User: A phenylalanine on a helix stands out at this site on the target, a bacterial carrier domain-containing protein. How does my nanobody meet it?

Target: MKDKVIEILKDNRPDIDDVENAELVEDGLLDSFDIVTLVSEFDKAFGISIDGADITPDNFNTVEAIVEMLKKNGAK

Starting nanobody: QLQLVESGGGLVQAGGSLRLSCTASGSVGAIGWFRQGPGKEREFVAVIDIDNGRIYYVDSVKGRFTISRDNAKNTLYLQMNSLKSEDTAVYYCAANLPSDKFKKYWGKGTRVTVSS

A model of the two together, with the target as the first chain:
């Protein structure tokens, strides 16, 4: 799962260096527009429908946070 | 290349209402609004993802601002109610393409001034 998340981020944002160690939202690398786009990409990639309540800046700030949010929403 | 044209800005008293429009020259993946207040960085206001219909608002505008669309005119609206002085900003329409969702295109902006 984690590697797939990293792959999706790198494919869509090749300008972000070292995505695994980045604070994506805190450092201004992703805004809420990007988060909406990522939700659509993750829904497709994992065959899920992310709960709107989980679509928060904190849940998208790091790769680890994204992974935990995806697990909560049924991703494997 | 995607072009976005905003309109509807103006001067309004606190507590008043305005409706902004943004017309896109082609298909979009997601489309929404950002704003930049005096001396501030550009901040997110609202967005709709066209594919799944999900709408997101920044907390400070929830319950006051509403996104709607006219598909026949390829136009996004932002209905702004209960306006406050902190809503004063240049409002920018932003969108991405269905084929390149992380590259954003920007309009020229429309100024909204909320007076007390």
């Amino acid at each position: 799962m984690k590697d797939k998340v990293i792959e999706i981020l790198k494919d869509n944002r090749p300008d972000i260096d070292d995505v695994e160690n980045a604070e994506l939202v805190e450092d201004g690398l992703l805004d809420s527009f990007d988060i909406v786009t990522l939700v659509s990409e993750f829904d497709k990639a994992f065959g899920i429908s992310i709960d709107g309540a989980d679509i928060t800046p904190d849940n998208f700030n790091t790769v680890e946070a994204i992974v935990e949010m995806l697990k909560k929403n049924g991703a494997k | 290349q995607l072009q976005l044209v905003e309109s509807g800005g103006g001067l309004v008293q606190a507590g008043g209402s305005l409706r902004l429009s943004c017309t896109a020259s082609g298909s979009v993946g997601a489309i929404g609004w950002f704003r930049q207040g005096p001396g501030k960085e550009r901040e997110f206001v609202a967005v709709i993802d066209i594919d799944n219909g999900r709408i997101y608002y920044v907390d400070s505008v929830k319950g006051r601002f509403t996104i709607s669309r006219d598909n026949a005119k390829n136009t996004l609206y932002l209905q702004m109610n209960s306006l406050k002085s902190e809503d004063t900003a240049v409002y920018y329409c932003a969108a991405n393409l269905p084929s390149d969702k992380f590259k954003k295109y920007w309009g020229k902006g429309t100024r909204v001034t909320v007076s007390s």

Expert: That is the target's Phe33, surrounded by binder Ala30, Phe34, Val47, Asn96 and Lys104. Nearby, target Val36 meets binder Val47, Asp49 and Tyr56. Numbering is sequential along each chain, with no antibody scheme. All structures and effects here are a model's predictions, plausible but unconfirmed by measurement.

User: What happens to binding if we go with Asp49Val in the binder?

Expert: It is predicted to improve, and this mutant becomes the baseline. In CDR2, the second binding loop, aspartate rests against target Val36, whereas valine only grazes target Ser40. Binder Phe44 picks up the Val36 contact, though binder Val47 leaves target Phe33. The benefit may come from removing a charge beside a nonpolar surface.

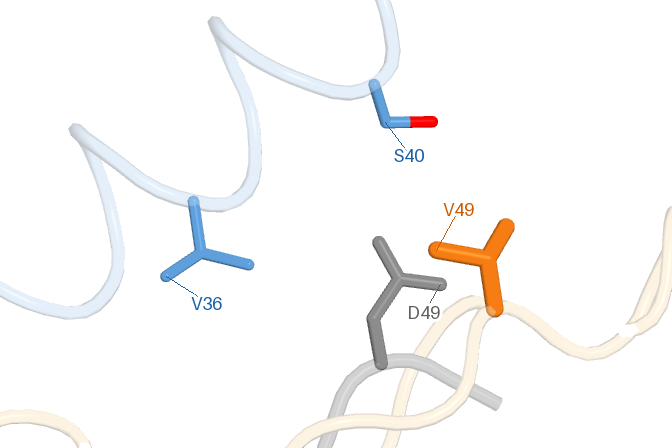
Asp49Val beside target Val36 and Ser40, with the old side chain gray, the new one orange and target residues blue. Dashes in these pictures mark polar contacts in a single prediction; the text counts only contacts that most of the models share.

User: Is Ala94Ile a gain or a loss for binding, in your view?

Expert: A predicted loss. At the base of the binder's CDR3, both side chains touch target Phe33. Isoleucine adds bulk without finding another partner, so it may crowd the ring.

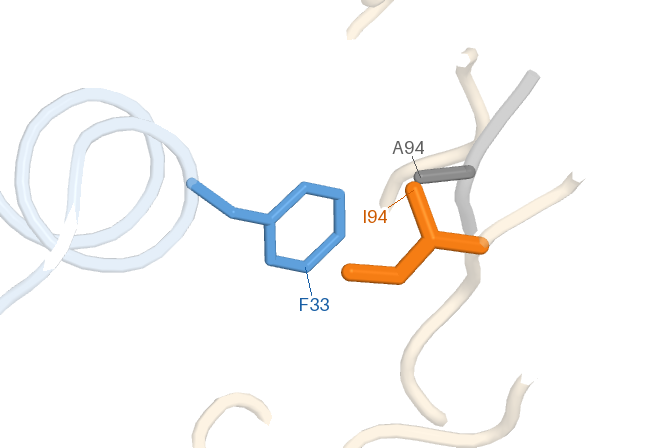
Ala94Ile with target Phe33.

User: Should Tyr56Trp be avoided?

Expert: Yes, modelled binding drops. Binder Tyr56, on the strand following the CDR2 loop, lies against target Val36, Val39 and Ile55 and hydrogen-bonds to Asp43. Tryptophan keeps Val36 and Ile55 but loses Val39 and the hydrogen bond. A larger ring apparently cannot stand in for a well-placed hydroxyl.

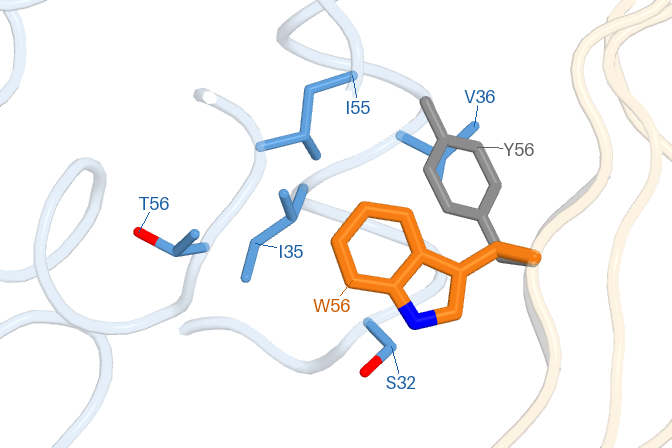
Tyr56Trp near target Val36 and Ile55, with the old binder laid onto the new pose.

User: Where does Tyr56Val stand relative to the baseline?

Expert: Behind it in predicted binding. Valine retains only target Val36, giving up Val39, Ile55 and the bond to Asp43. Together with tryptophan, this suggests that the position needs both tyrosine's reach and its polar tip.

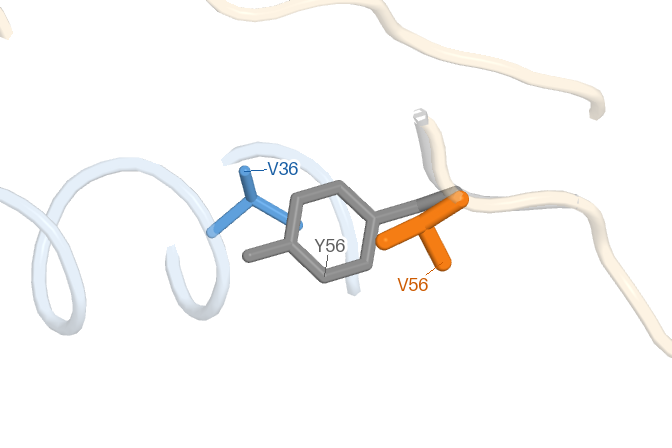
Tyr56Val near target Val36, with the old binder laid onto the new pose.

User: Real talk, is Phe102Asn bad news for binding?

Expert: Yes, binding is expected to suffer. This CDR3 phenylalanine nestles among target Asn12, Arg13, Asp34, Thr37 and Leu38. Asparagine trades all that for a hydrogen bond to the Asn12 backbone, probably poor compensation for the surface the ring covers.

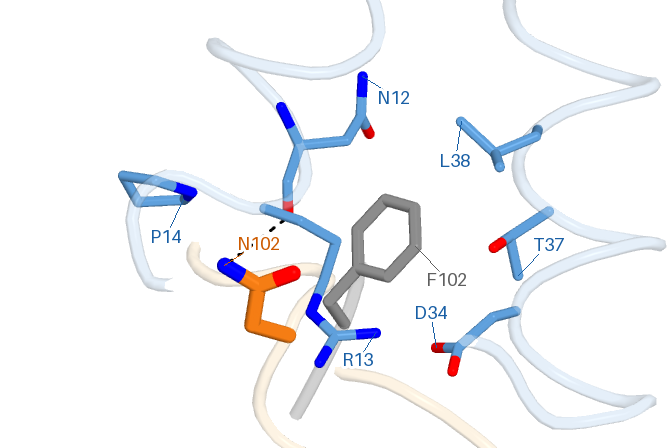
Phe102Asn among target Asn12, Arg13, Asp34, Thr37 and Leu38.

User: What happens if we go with Lys101Asn?

Expert: Predicted binding gets weaker. Binder Lys101, also in CDR3, forms a salt bridge with target Glu41, despite the like charge of target Lys44 nearby. Asparagine hydrogen-bonds to Glu41 and touches target Thr37. The charge pair seems worth more than this neutral bond, even allowing for the repulsion.

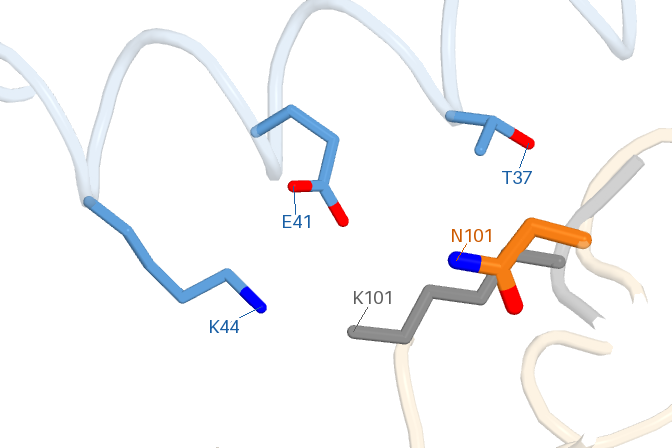
Lys101Asn with target Thr37, Glu41 and Lys44.

User: Would you call Val49Ile a gain or a loss?

Expert: A gain, by the predictions, so Ile49 is carried into the baseline. Where valine only brushes target Ser40, isoleucine settles against it. The extra carbon plausibly closes a small gap while keeping the position nonpolar.

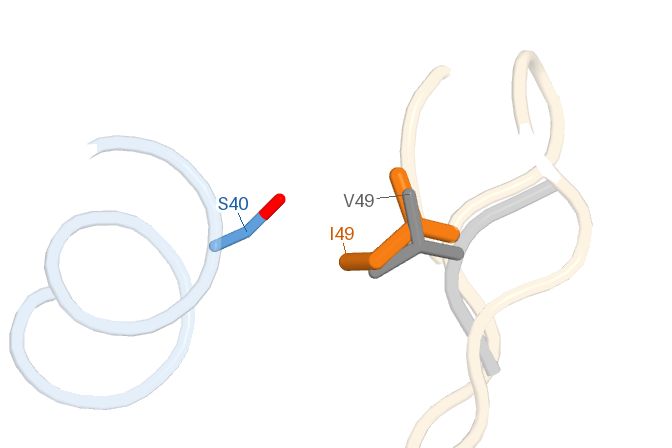
Val49Ile beside target Ser40.

User: Should I steer clear of Ala30Ile?

Expert: Not necessarily; it is computed to be about neutral. In CDR1, isoleucine keeps alanine's contact with target Phe33 and adds Thr37, while binder Tyr56 loses touch with target Ser40. These changes may offset each other. The baseline keeps alanine.

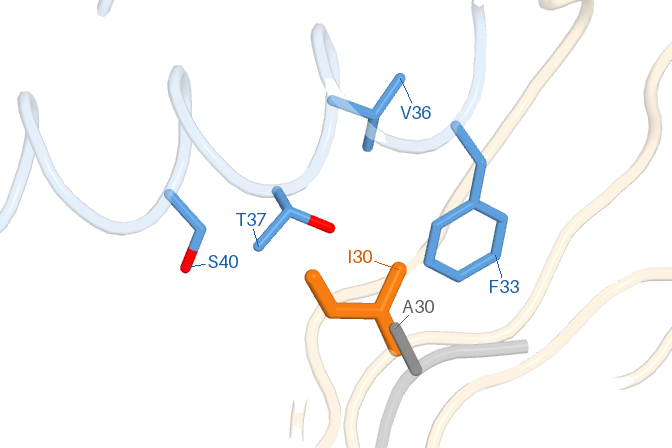
Ala30Ile with target Phe33, Val36, Thr37 and Ser40.

User: How does the Asn96Trp mutant compare with the baseline?

Expert: It trails in modelled binding. This CDR3 asparagine sits against target Phe33, and tryptophan reaches Thr37 as well. However, binder Ala30 loses target Phe33, and binder Phe102 loses target Leu38. The big ring may win its contact by displacing its neighbours.

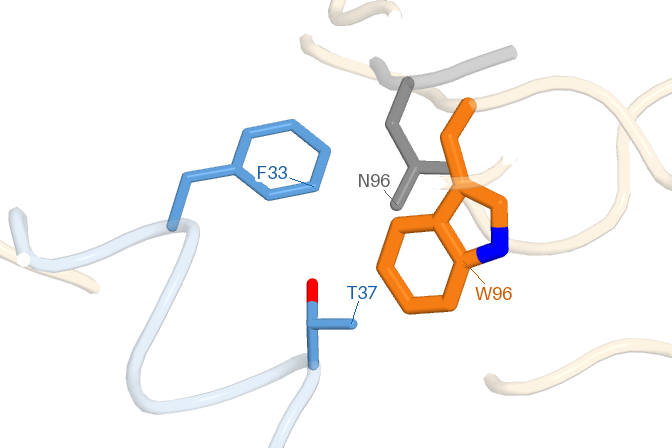
Asn96Trp with target Phe33 and Thr37.

User: Is Phe102Tyr bad news for binding?

Expert: Yes, predicted binding suffers. Tyrosine lies against target Arg13 and Pro14, abandoning phenylalanine's contacts with Asn12, Asp34, Thr37 and Leu38. The only chemical difference is a hydroxyl, which may lack room or a hydrogen-bond partner in the original spot and so push the ring elsewhere.

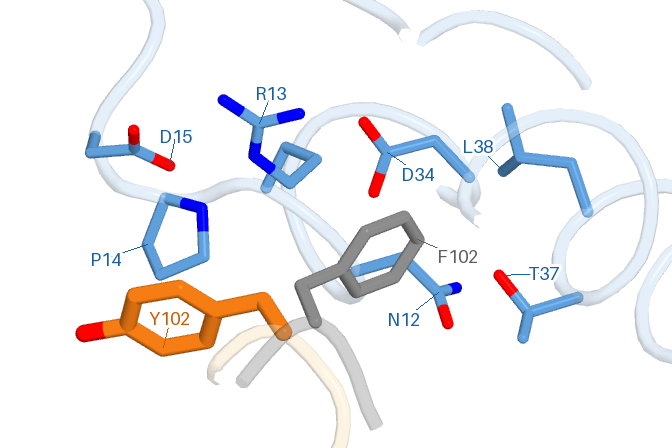
Phe102Tyr among target Asn12, Arg13, Pro14, Asp34, Thr37 and Leu38.

User: What does Val47Tyr do to binding?

Expert: It weakens it in the model. Binder Val47, on the strand entering CDR2, touches target Val36. Tyrosine keeps that and extends to target Phe33, but binder Ala30 loses its own contact with that ring. Added bulk again seems to compete for occupied space.

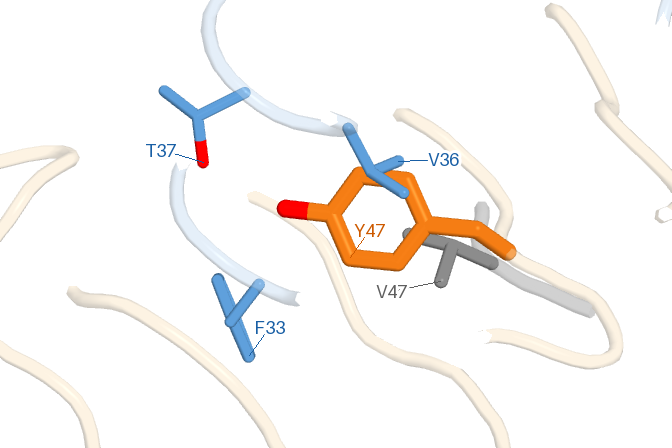
Val47Tyr with target Phe33, Val36 and Thr37.

User: Do you see Ile49Gln as a gain or a loss?

Expert: A large predicted loss. Glutamine leaves target Ser40 to lean on Val36 and hydrogen-bond to its backbone, while binder Phe44 shifts from target Val36 and Ile55 to Ser32. Both aspartate and glutamine fare worse here than valine or isoleucine, suggesting that a polar group pays too much to shed its water.

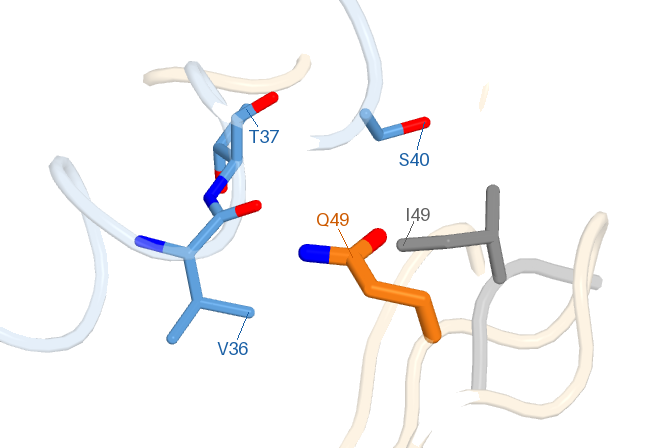
Ile49Gln with target Val36, Thr37 and Ser40.

User: Should Lys104Ala be avoided?

Expert: No, it boosts predicted binding and joins Ile49 in the baseline. Near the end of CDR3, lysine forms salt bridges with target Asp31 and Asp34 and touches Phe33. Alanine keeps only Phe33, so the contacts don't explain the gain. Possibly, confining a flexible, charged side chain costs more here than its bridges return.

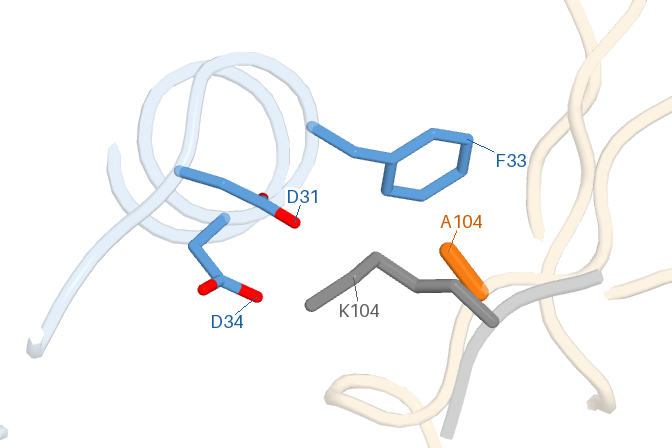
Lys104Ala with target Asp31, Phe33 and Asp34.

User: Where does Phe102Leu stand against that baseline?

Expert: Far behind in computed binding. Leucine keeps target Asn12 and Arg13 and adds Pro14, but loses Asp34, Thr37 and Leu38 on the helix. Being nonpolar appears insufficient: phenylalanine's flat, longer shape is probably what spans both sides of this recess.

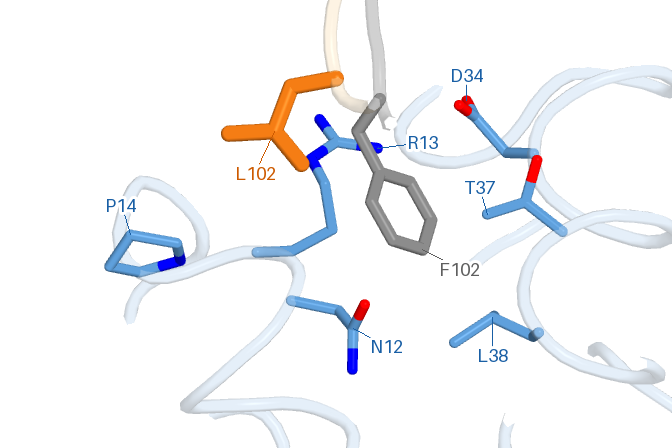
Phe102Leu among target Asn12, Arg13, Pro14, Asp34, Thr37 and Leu38.

User: Frankly, is Lys101Thr bad news?

Expert: Yes, binding is expected to suffer badly. The salt bridge to target Glu41 disappears, and threonine merely skims target Asn12, Phe33 and Thr37. Binder Tyr56 also loses target Ser40. Asparagine, which still reaches Glu41, costs less against its own baseline, so engaging that glutamate seems important.

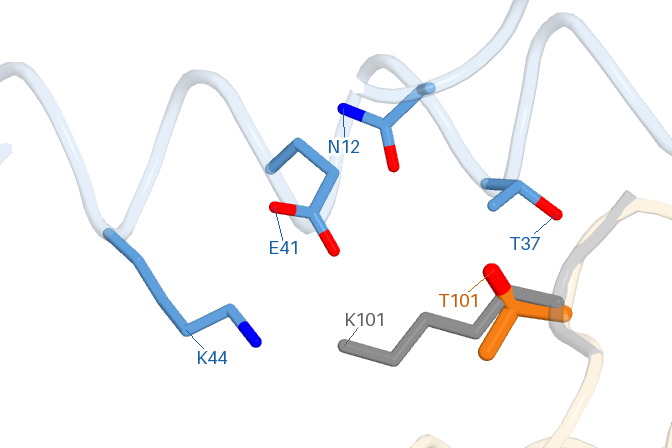
Lys101Thr with target Asn12, Thr37, Glu41 and Lys44.

User: What happens to binding with Ala94Met?

Expert: It is predicted to get much weaker. Methionine touches target Phe33 just as alanine does, so the contacts alone offer no explanation. Since branched isoleucine and flexible methionine both lose, limited room is the likeliest reading.

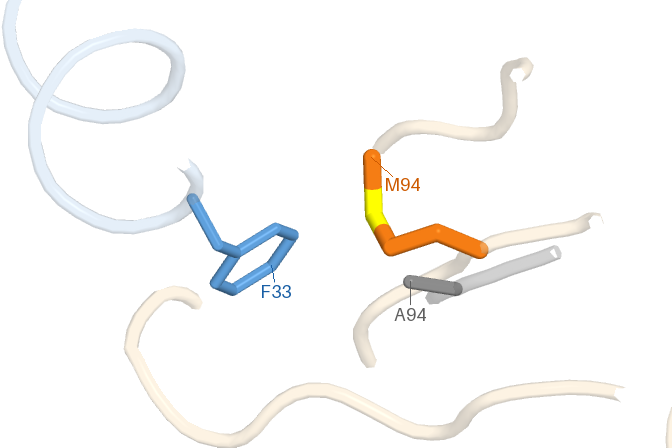
Ala94Met with target Phe33.

User: Which design comes out best, and what does this target want from a binder?

Expert: The best is Asp49Ile+Lys104Ala: QLQLVESGGGLVQAGGSLRLSCTASGSVGAIGWFRQGPGKEREFVAVIIIDNGRIYYVDSVKGRFTISRDNAKNTLYLQMNSLKSEDTAVYYCAANLPSDKFKAYWGKGTRVTVSS

Its predicted binding is far better than the starting nanobody's, with moderate confidence in the modelled interface.

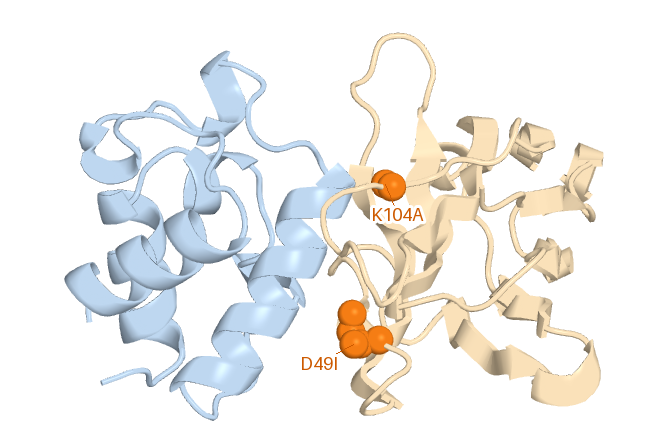
The whole complex, with the target pale blue, the binder pale orange and the Asp49Ile+Lys104Ala side chains as orange spheres.

The predictions favor compact side chains around target Phe33: alanine at binder positions 94 and 104 and asparagine at 96, with either alanine or isoleucine at 30. Along the same helix, they favor binder Val47 against target Val36 and a branched nonpolar residue at 49, preferably isoleucine, against target Ser40.

Binder Tyr56, Phe102 and Lys101 appear to carry much of the remaining interface. The tyrosine covers target Val39 and Ile55 while hydrogen-bonding to Asp43, the phenylalanine spans from target Asn12 and Arg13 to Leu38, and the lysine pairs with target Glu41.

The predictions argue against extra bulk at binder positions 47, 94 and 96, polar groups at 49, and smaller or more polar substitutes at 102. Salt bridges are best judged individually: modelled binding favors keeping the binder's lysine at 101 but trimming the one at 104 to alanine.